The starting design is a 65-residue helical minibinder, modelled against a site made mostly of strands on farnesoic acid O-methyltransferase from hard ticks (Ixodidae).

Target sequence: MDAFGAPTYRPVCEWVMCFENRIPYNAVPGGEDSGETIYIGRAVHNGEVIPGKVVPSHSCCYVAYEGAEHCHRDYQALISDGTPFAWAPASDGALPTGAVQGGVCASGEPLYIGRTYHEGTLTIGKVQPSRRCLSIPYGGEEHCYSDYEVLVVQTVNF

Starting binder: NAFQELVLIVLIRVRKEAEKQGLKASAEKMYELIDVMHQMRRERGDNLEEDDVFNELLELVKEMQ

Co-folded model of the target and the binder:
């Protein structure tokens, strides 16, 4: 409670280690494929921390890298403890206010969390501003989109 | 948040190196290593170096065999 008696939220963006299909109950969903909920994750690939999609039935987090989709059984999932996450539209590498950094590439450039529809699925991937696109892992390949949504933390307004 | 990235990076390095050396590093053991990393943070603060932590955890995996 702040000094004016209104509830005060201080959202905490927290990532927890996951192994295979051992996903916490409060993992943040971000997509859907064939009736399965897809969660927001990140994994290390080739020295980079890369946002991607946690697919519970496949027991892994998939990330896009250099034209291909890569499966990682050891990863982190984003969890929510009251954090007001939302999806905001963006394009061409632009970042909306409050964009969540989910990773970092080898150059040190931050990677952000995005999603888009791909072949009837809602798929999570990485936004690298210098590449001006969202890259998503699907079907063994990396797919790039110039229009997408970015995960943001909303400002709590009273 | 920097600590959470360190946990991810170091645990993956430890598991990969353990596999190369023929050591077992089950998910249960990885949870134990996470607890160790939290204790390291409590004792040493937020200035944990990746290579130092990696070497310490890899030695623990060897002792856990």
């Amino acid at each position: 409670m702040d000094a004016f008696g209104a509830p005060t939220y201080r959202p905490v963006c927290e990532w927890v280690m996951c192994f295979e299909n051992r996903i916490p109950y409060n993992a943040v969903p971000g997509g859907e494929d064939s009736g399965e909920t897809i969660y927001i994750g990140r994994a290390v690939h080739n020295g980079e921390v890369i946002p991607g999609k946690v697919v519970p039935s496949h027991s892994c987090c998939y990330v896009a890298y250099e034209g291909a989709e890569h499966c990682h059984r050891d990863y982190q999932a984003l969890i929510s403890d009251g954090t007001p996450f939302a999806w905001a539209p963006a394009s061409d590498g632009a970042l909306p206010t409050g964009a969540v950094q989910g990773g970092v590439c080898a150059s040190g450039e931050p990677l952000y969390i995005g999603r888009t529809y791909h072949e009837g699925t809602l798929t999570i991937g990485k936004v690298q501003p210098s590449r001006r696109c969202l890259s998503i892992p699907y079907g063994g390949e990396e797919h790039c989109y110039s229009d997408y949504e970015v995960l943001v933390v909303q400002t709590v307004n009273f | 948040n920097a600590f959470q990235e360190l946990v991810l990076i170091v645990l993956i390095r430890v598991r990969k190196e353990a596999e190369k050396q023929g050591l077992k590093a089950s998910a249960e053991k990885m949870y134990e290593l996470i607890d160790v990393m939290h204790q390291m943070r409590r004792e040493r603060g937020d200035n944990l170096e990746e290579d130092d932590v990696f070497n310490e955890l890899l030695e623990l995996v060897k002792e856990m065999q």

Two binder helices form the interface. On helix 1, L8 nestles among target M17, A43, V44, Y75 and Q76. Binder V7 and L11 also touch target M17, while I9 and I12 meet target V49 and V44, respectively. Binder Q4 lies against target E14 and W15, hydrogen bonding to the W15 backbone and, through its own backbone, to Q76. Binder R15 forms a salt bridge with target D74.

On helix 2, A27, M30, Y31 and I34 gather around target F19, with I34 also reaching M17. Binder E28 pairs with target R22.

All structures and outcomes here are computed, and none has been confirmed by experiment. Replacements are always in the binder, and each variant is built on and compared with the current lead, initially the starting design.

## Variant 1: Q4L/L8F

With Q4L/L8F, predicted binding is greatly reduced. No reliable pose emerges, so the new contacts are unknown. Leucine cannot make the side-chain hydrogen bond of Q4 to target W15, and phenylalanine may crowd the space L8 fills. Either could be responsible.

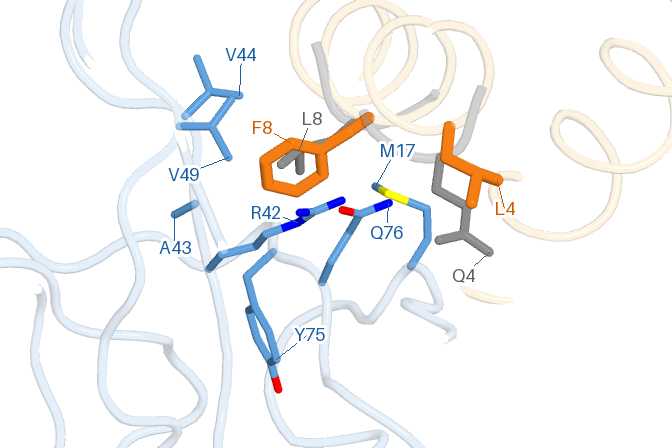
Q4L/L8F near target M17, V44, Y75 and Q76, with old side chains gray, new ones orange and target residues blue. Dashes in these pictures mark polar contacts in a single prediction; only those that persist from model to model count as bonds in the text.

## Variant 2: L8Q/E19M

L8Q/E19M ranks far lower, and its placement on the target is uncertain. Binder E19 has no persistent contact to lose, which casts suspicion on position 8. A polar amide may be a poor substitute for leucine beside target M17 and V44, though the pair does not isolate it.

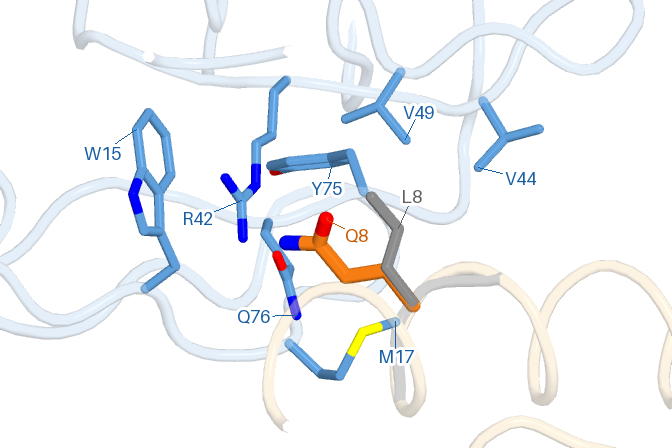
L8Q laid onto the earlier design's pose, near target M17, V44 and Y75.

## Variant 3: M30L/Y31R

The modelled interface deteriorates sharply with M30L/Y31R, leaving no trustworthy pose. Both original residues rest against target F19. Leucine changes the shape of that cover, and arginine trades an aromatic ring for a positive charge near target R22, so either may disrupt the patch.

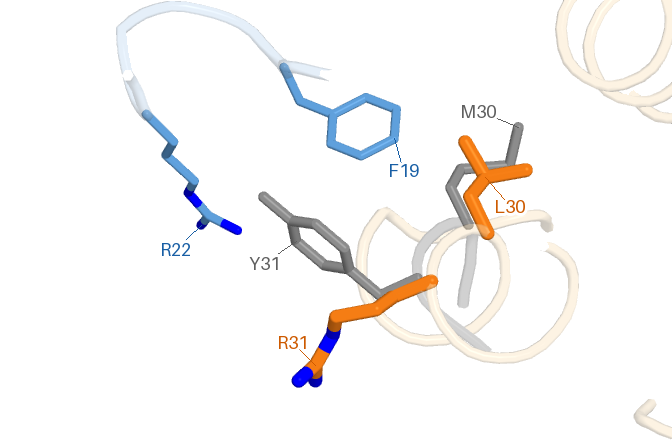
M30L/Y31R beside target F19 and R22.

## Variant 4: E5I/A27P

E5I/A27P improves predicted binding and becomes the current lead. Binder P27 keeps alanine's contact with target F19 and adds R22. Position 5 stays peripheral, grazing target R42 and V49 instead of R42 and V104. Meanwhile, binder Q4 loses its contact with target E14 and its hydrogen bond to W15. Proline is often tolerated near the start of a helix and may add useful packing here, but the credit belongs to the pair.

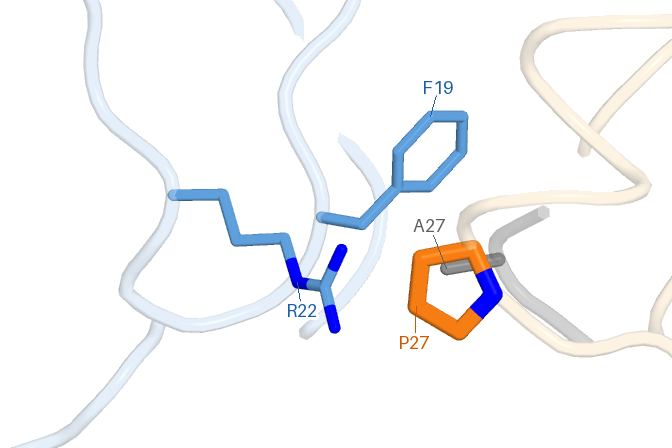
A27P beside target F19 and R22.

## Variant 5: L11K

L11K ranks far below the current lead. The model can no longer place the binder with confidence. Since this replacement comes alone, it shows that position 11 is sensitive: leucine lies against target M17, and lysine probably brings a charge where a nonpolar surface is needed.

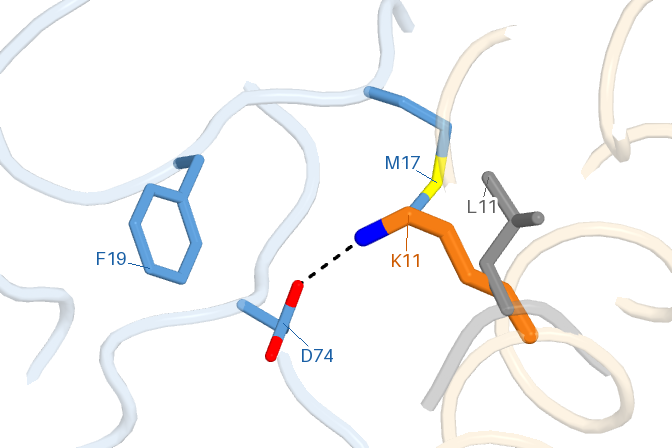
L11K near target M17, F19 and D74.

## Variant 6: R15L/E28N

Predicted binding falls steeply with R15L/E28N. The pair removes the charges behind two salt bridges, binder R15 to target D74 and binder E28 to target R22. Without a dependable pose, and with both removed together, the cost of each is unknown.

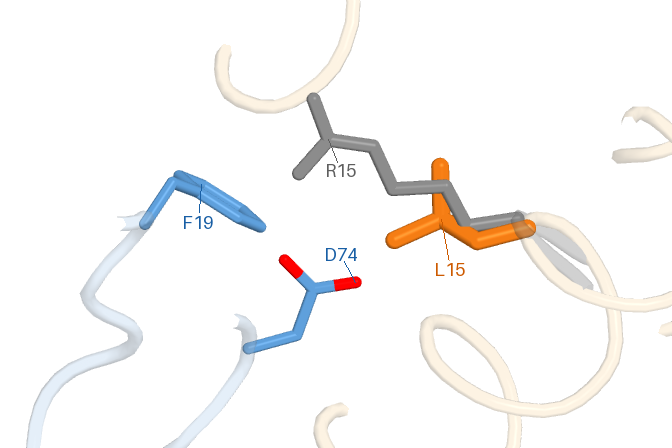
R15L laid onto the earlier design's pose, near target F19 and D74.

## Variant 7: L8Y/P27S

L8Y/P27S makes the modelled interface much worse. Tyrosine keeps all of leucine's neighbours and adds hydrogen bonds to the backbone of target V44 and D74. However, S27 only brushes target F19 and leaves R22. Helix 1 contacts also change: V7 loses target M17, I12 moves from target V44 to D74, and I5 settles against target V49. The larger ring may displace the helix, and the added hydrogen bonds do not rescue the pair.

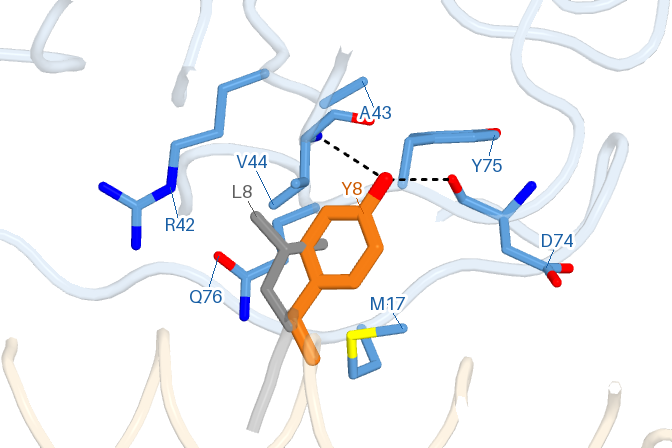
L8Y among target M17, V44, D74 and Y75.

## Variant 8: Q4F

On its own, Q4F reduces predicted binding. Phenylalanine retains the contact with target W15 and the backbone hydrogen bond to Q76, and even adds packing against E14. These contacts do not explain the decline, although a large nonpolar ring may suit this partly polar spot less well than glutamine.

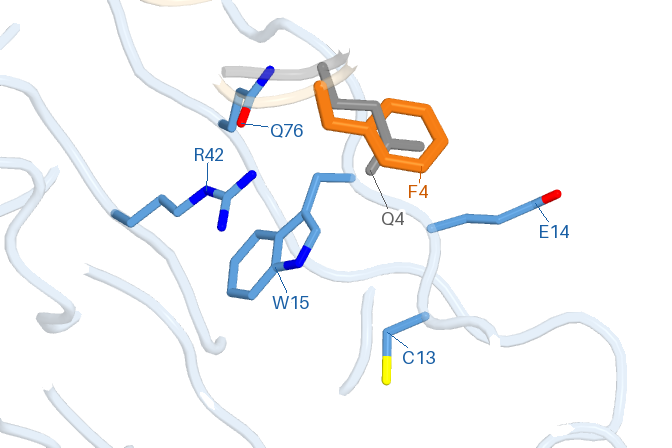
Q4F near target E14, W15 and Q76.

## Variant 9: Q4K/L8H

Q4K/L8H ranks much lower and yields no convincing bound arrangement. Lysine puts a charge where Q4 meets target W15, while histidine puts a polar ring where L8 meets target M17 and V44. The result fits a preference for leucine at position 8, without separating the two effects.

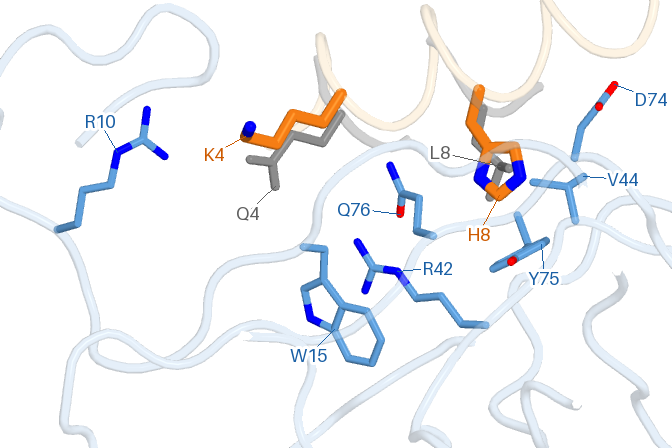
Q4K/L8H near target W15, V44, Y75 and Q76.

## Variant 10: I34N

With I34N, the modelled interface improves greatly, and this variant becomes the current lead. Isoleucine touches target M17 and F19, whereas asparagine touches only M17. Elsewhere, binder L11 gains target F19, I12 gains target D74, and R15 adds a salt bridge to target E20. Binder P27 loses its packing on target F19 and R22, and the bridge from binder E28 to R22 disappears.

One replacement thus reorganizes contacts on both helices. A plausible reading is that the branched isoleucine prevents a better seating around target F19, which asparagine allows.

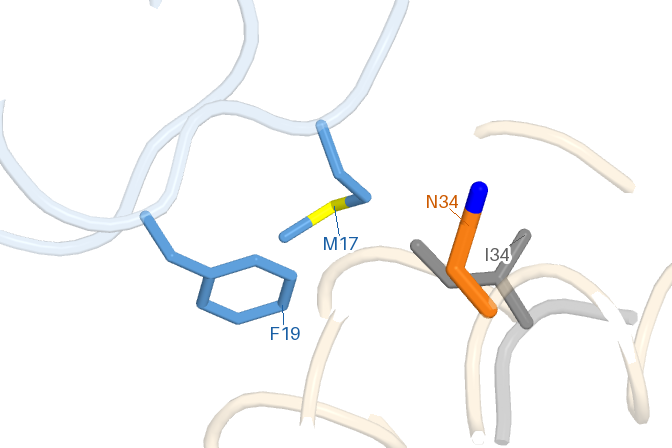
I34N beside target M17 and F19.

## Variant 11: L8Q/I12L

Predicted binding is strongly reduced by L8Q/I12L. Q8 keeps leucine's contacts, adds target A43, and hydrogen bonds to target Q76 and the V44 backbone. L12 touches target V44 and D74, as isoleucine does. Binder E19 gains a salt bridge with target R73, while binder R15 comes close to that same positive charge. The cost of burying an amide at position 8 may outweigh its new bonds, though L12 could also contribute.

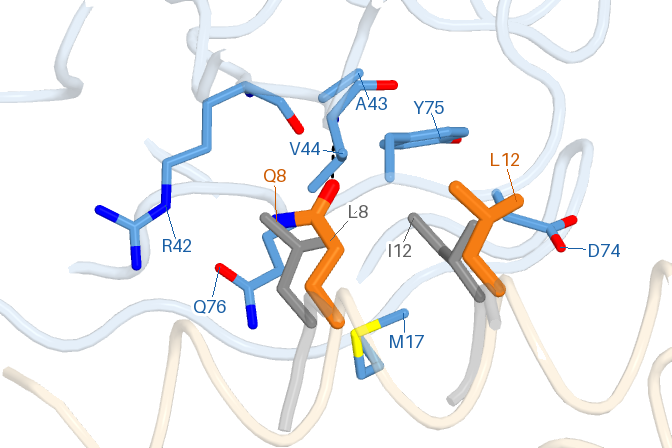
L8Q/I12L near target M17, V44, D74 and Q76.

## Variant 12: I12T/E28D

I12T/E28D ranks higher and is carried forward as the current lead. The smaller threonine withdraws to a light touch on target V44 and D74, and position 28 has no lasting contact before or after. Binder L8 now reaches target R42. Binder E19 bridges to target R73, with binder R15 nearby, but that also happens in variant 11 and is not a sufficient explanation. Less bulk at position 12 may help helix 1 settle, although neither replacement is tested alone.

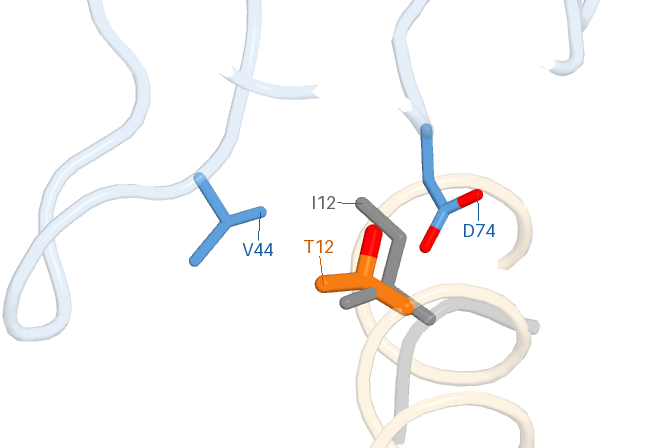
I12T beside target V44 and D74.

## Variant 13: E19D/P27A

Predicted binding is essentially unchanged with E19D/P27A, so the current lead stays. The shorter aspartate loses the salt bridge to target R73, and alanine lies against target E20 just as proline now does. Unless the effects cancel, neither that bridge nor the proline ring matters much in this pose.

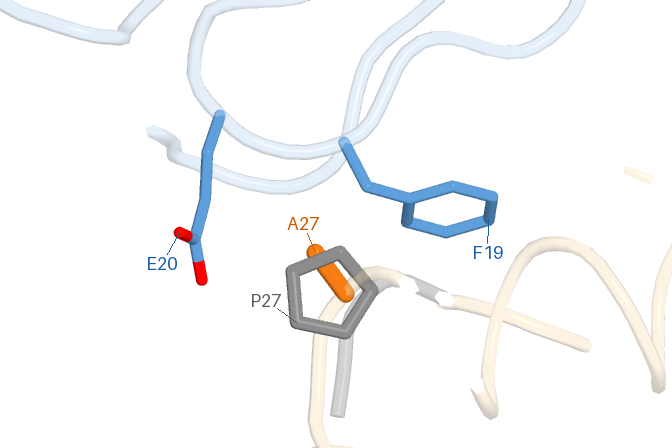
P27A near target F19 and E20.

## Variant 14: E19R/N34D

E19R/N34D ranks about level with the current lead and is not kept. R19 gives up the bridge to target R73 and only skims target E20 and D74, while binder R15 is no longer close to R73. D34 preserves asparagine's contact with target M17. Position 19 appears to tolerate charge reversal, and position 34 a second small polar side chain.

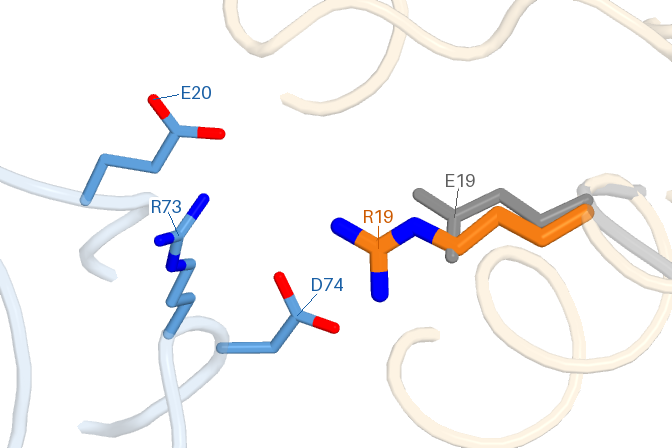
E19R near target E20, R73 and D74.

## Variant 15: L8V/T12Y

The modelled interface deteriorates severely with L8V/T12Y. Valine keeps target M17, V44 and Q76 and gains V49, but loses R42, A43 and Y75. Tyrosine at position 12 presses against target V44. Binder I9 gains target V49, while L11 loses target F19 and R15 loses its bridge to target E20. Too little reach at position 8, too much bulk at 12, or both may undo the seating gained with I34N.

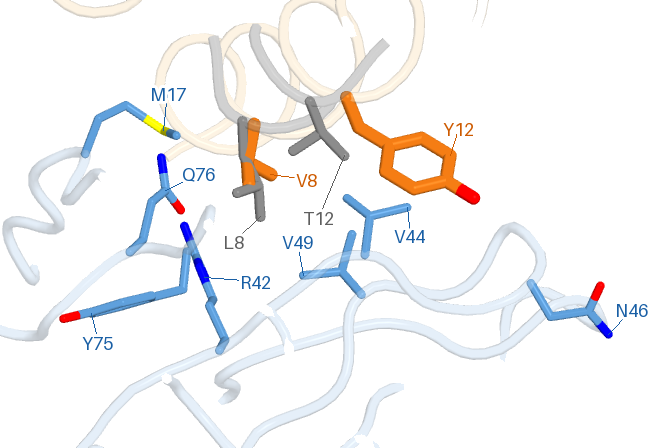
L8V/T12Y near target M17, V44, V49 and Y75.

## Variant 16: R15A/P27E

R15A/P27E lowers predicted binding. Alanine forfeits the salt bridges to target E20 and D74 and scarcely reaches D74. Binder E27 gains packing on target F19 and a bridge to R22, but sits near the like charge of target E20. Binder L11 also loses target F19, Y31 loses target C18, and E19 loses target R73. As in variant 6, removing R15 accompanies a decline, which suggests that its long, positive side chain is useful.

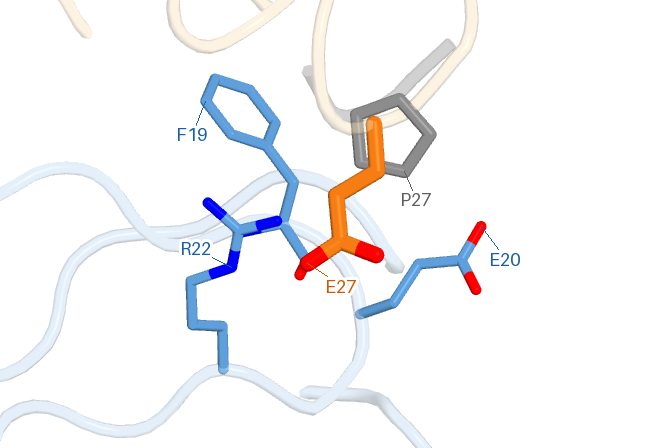
P27E among target F19, E20 and R22.

## Variant 17: L11N/Y31F

L11N/Y31F falls far down the ranking. N11 still touches target M17 and F19, but offers them a polar amide. In the current lead, Y31 contacts target C18, F19 and R22 and hydrogen bonds to the F19 backbone; phenylalanine, lacking the hydroxyl, loses that bond and C18. Binder N34 also leaves target M17, and added packing by binder R15 and P27 does not compensate. Either replacement could explain the loss.

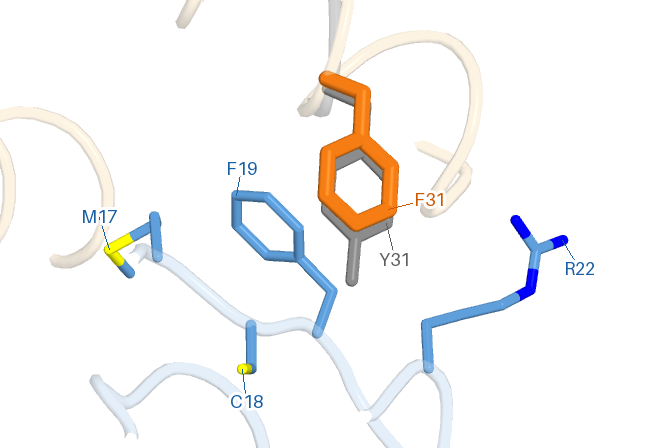
Y31F near target M17, C18, F19 and R22.

## Variant 18: Q21R

Q21R leaves predicted binding about the same and is not adopted. Neither side chain makes a sustained contact with the target. Binder L8 loses target R42 with no evident cost, suggesting that this contact is marginal.

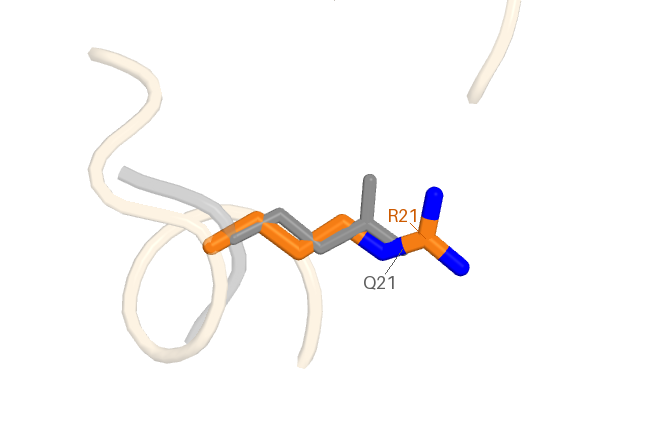
Q21R, with no target residue close enough to be drawn.

## Variant 19: Q21R/D52E

The modelled interface is no better or worse with Q21R/D52E, and the current lead stands. Position 21 on helix 1 and position 52 on helix 3 stay clear of the target before and after, which fits the neutral outcome.

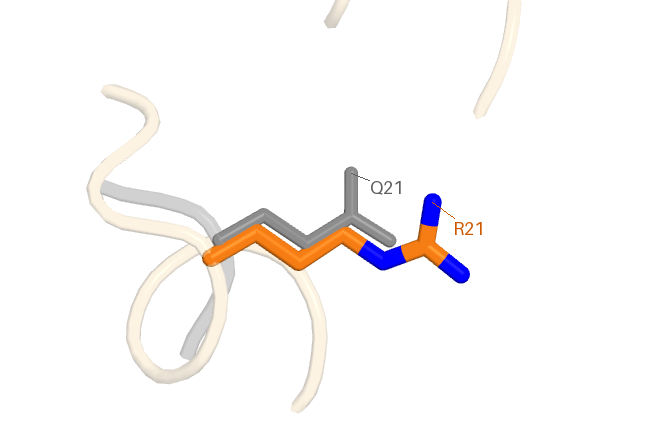
Q21R in the Q21R/D52E variant, with no target residue near enough to show.

## The resulting design

The best design overall is variant 12, carrying E5I/I12T/A27P/E28D/I34N. It ranks far above the start, and its interface is predicted with confidence.

Final binder: NAFQILVLIVLTRVRKEAEKQGLKASPDKMYELNDVMHQMRRERGDNLEEDDVFNELLELVKEMQ

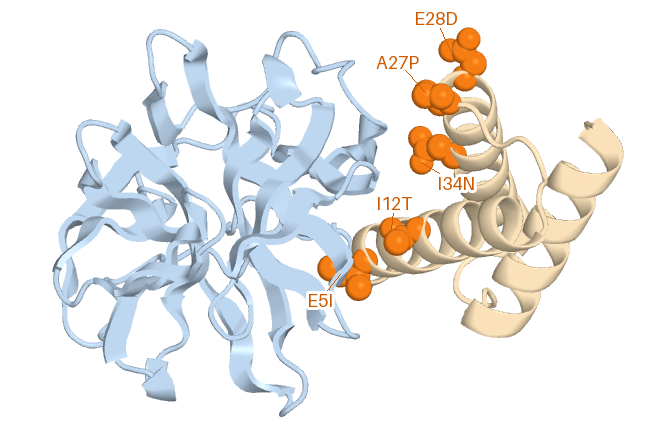
The whole final complex, with the target pale blue, the binder pale orange and side chains that differ from the start as orange spheres.

## What this target wants

The predictions favor a nonpolar centre over target M17, F19 and V44, supplied by binder V7, L8, L11 and M30. Leucine is preferred at positions 8 and 11. Every variant altering either ranks far lower, though only L11K is isolated.

Around this centre, they favor arginine at binder position 15, bridging target E20 and D74, and tyrosine at 31, covering target F19 and bonding to its backbone. Both preferences rest on paired replacements. Glutamine does better than phenylalanine at position 4. A small polar residue at 34 gives the clearest gain, and modest bulk seems to suit 12. Positions 19, 21 and 52 appear tolerant, and 27 accepts proline or alanine.

The predictions argue against charge or polarity at binder positions 8 and 11, rings or a shorter side chain at 8, and a return to isoleucine at 34. Extra hydrogen bonds and salt bridges do not appear to make up for a poorly fitted nonpolar centre.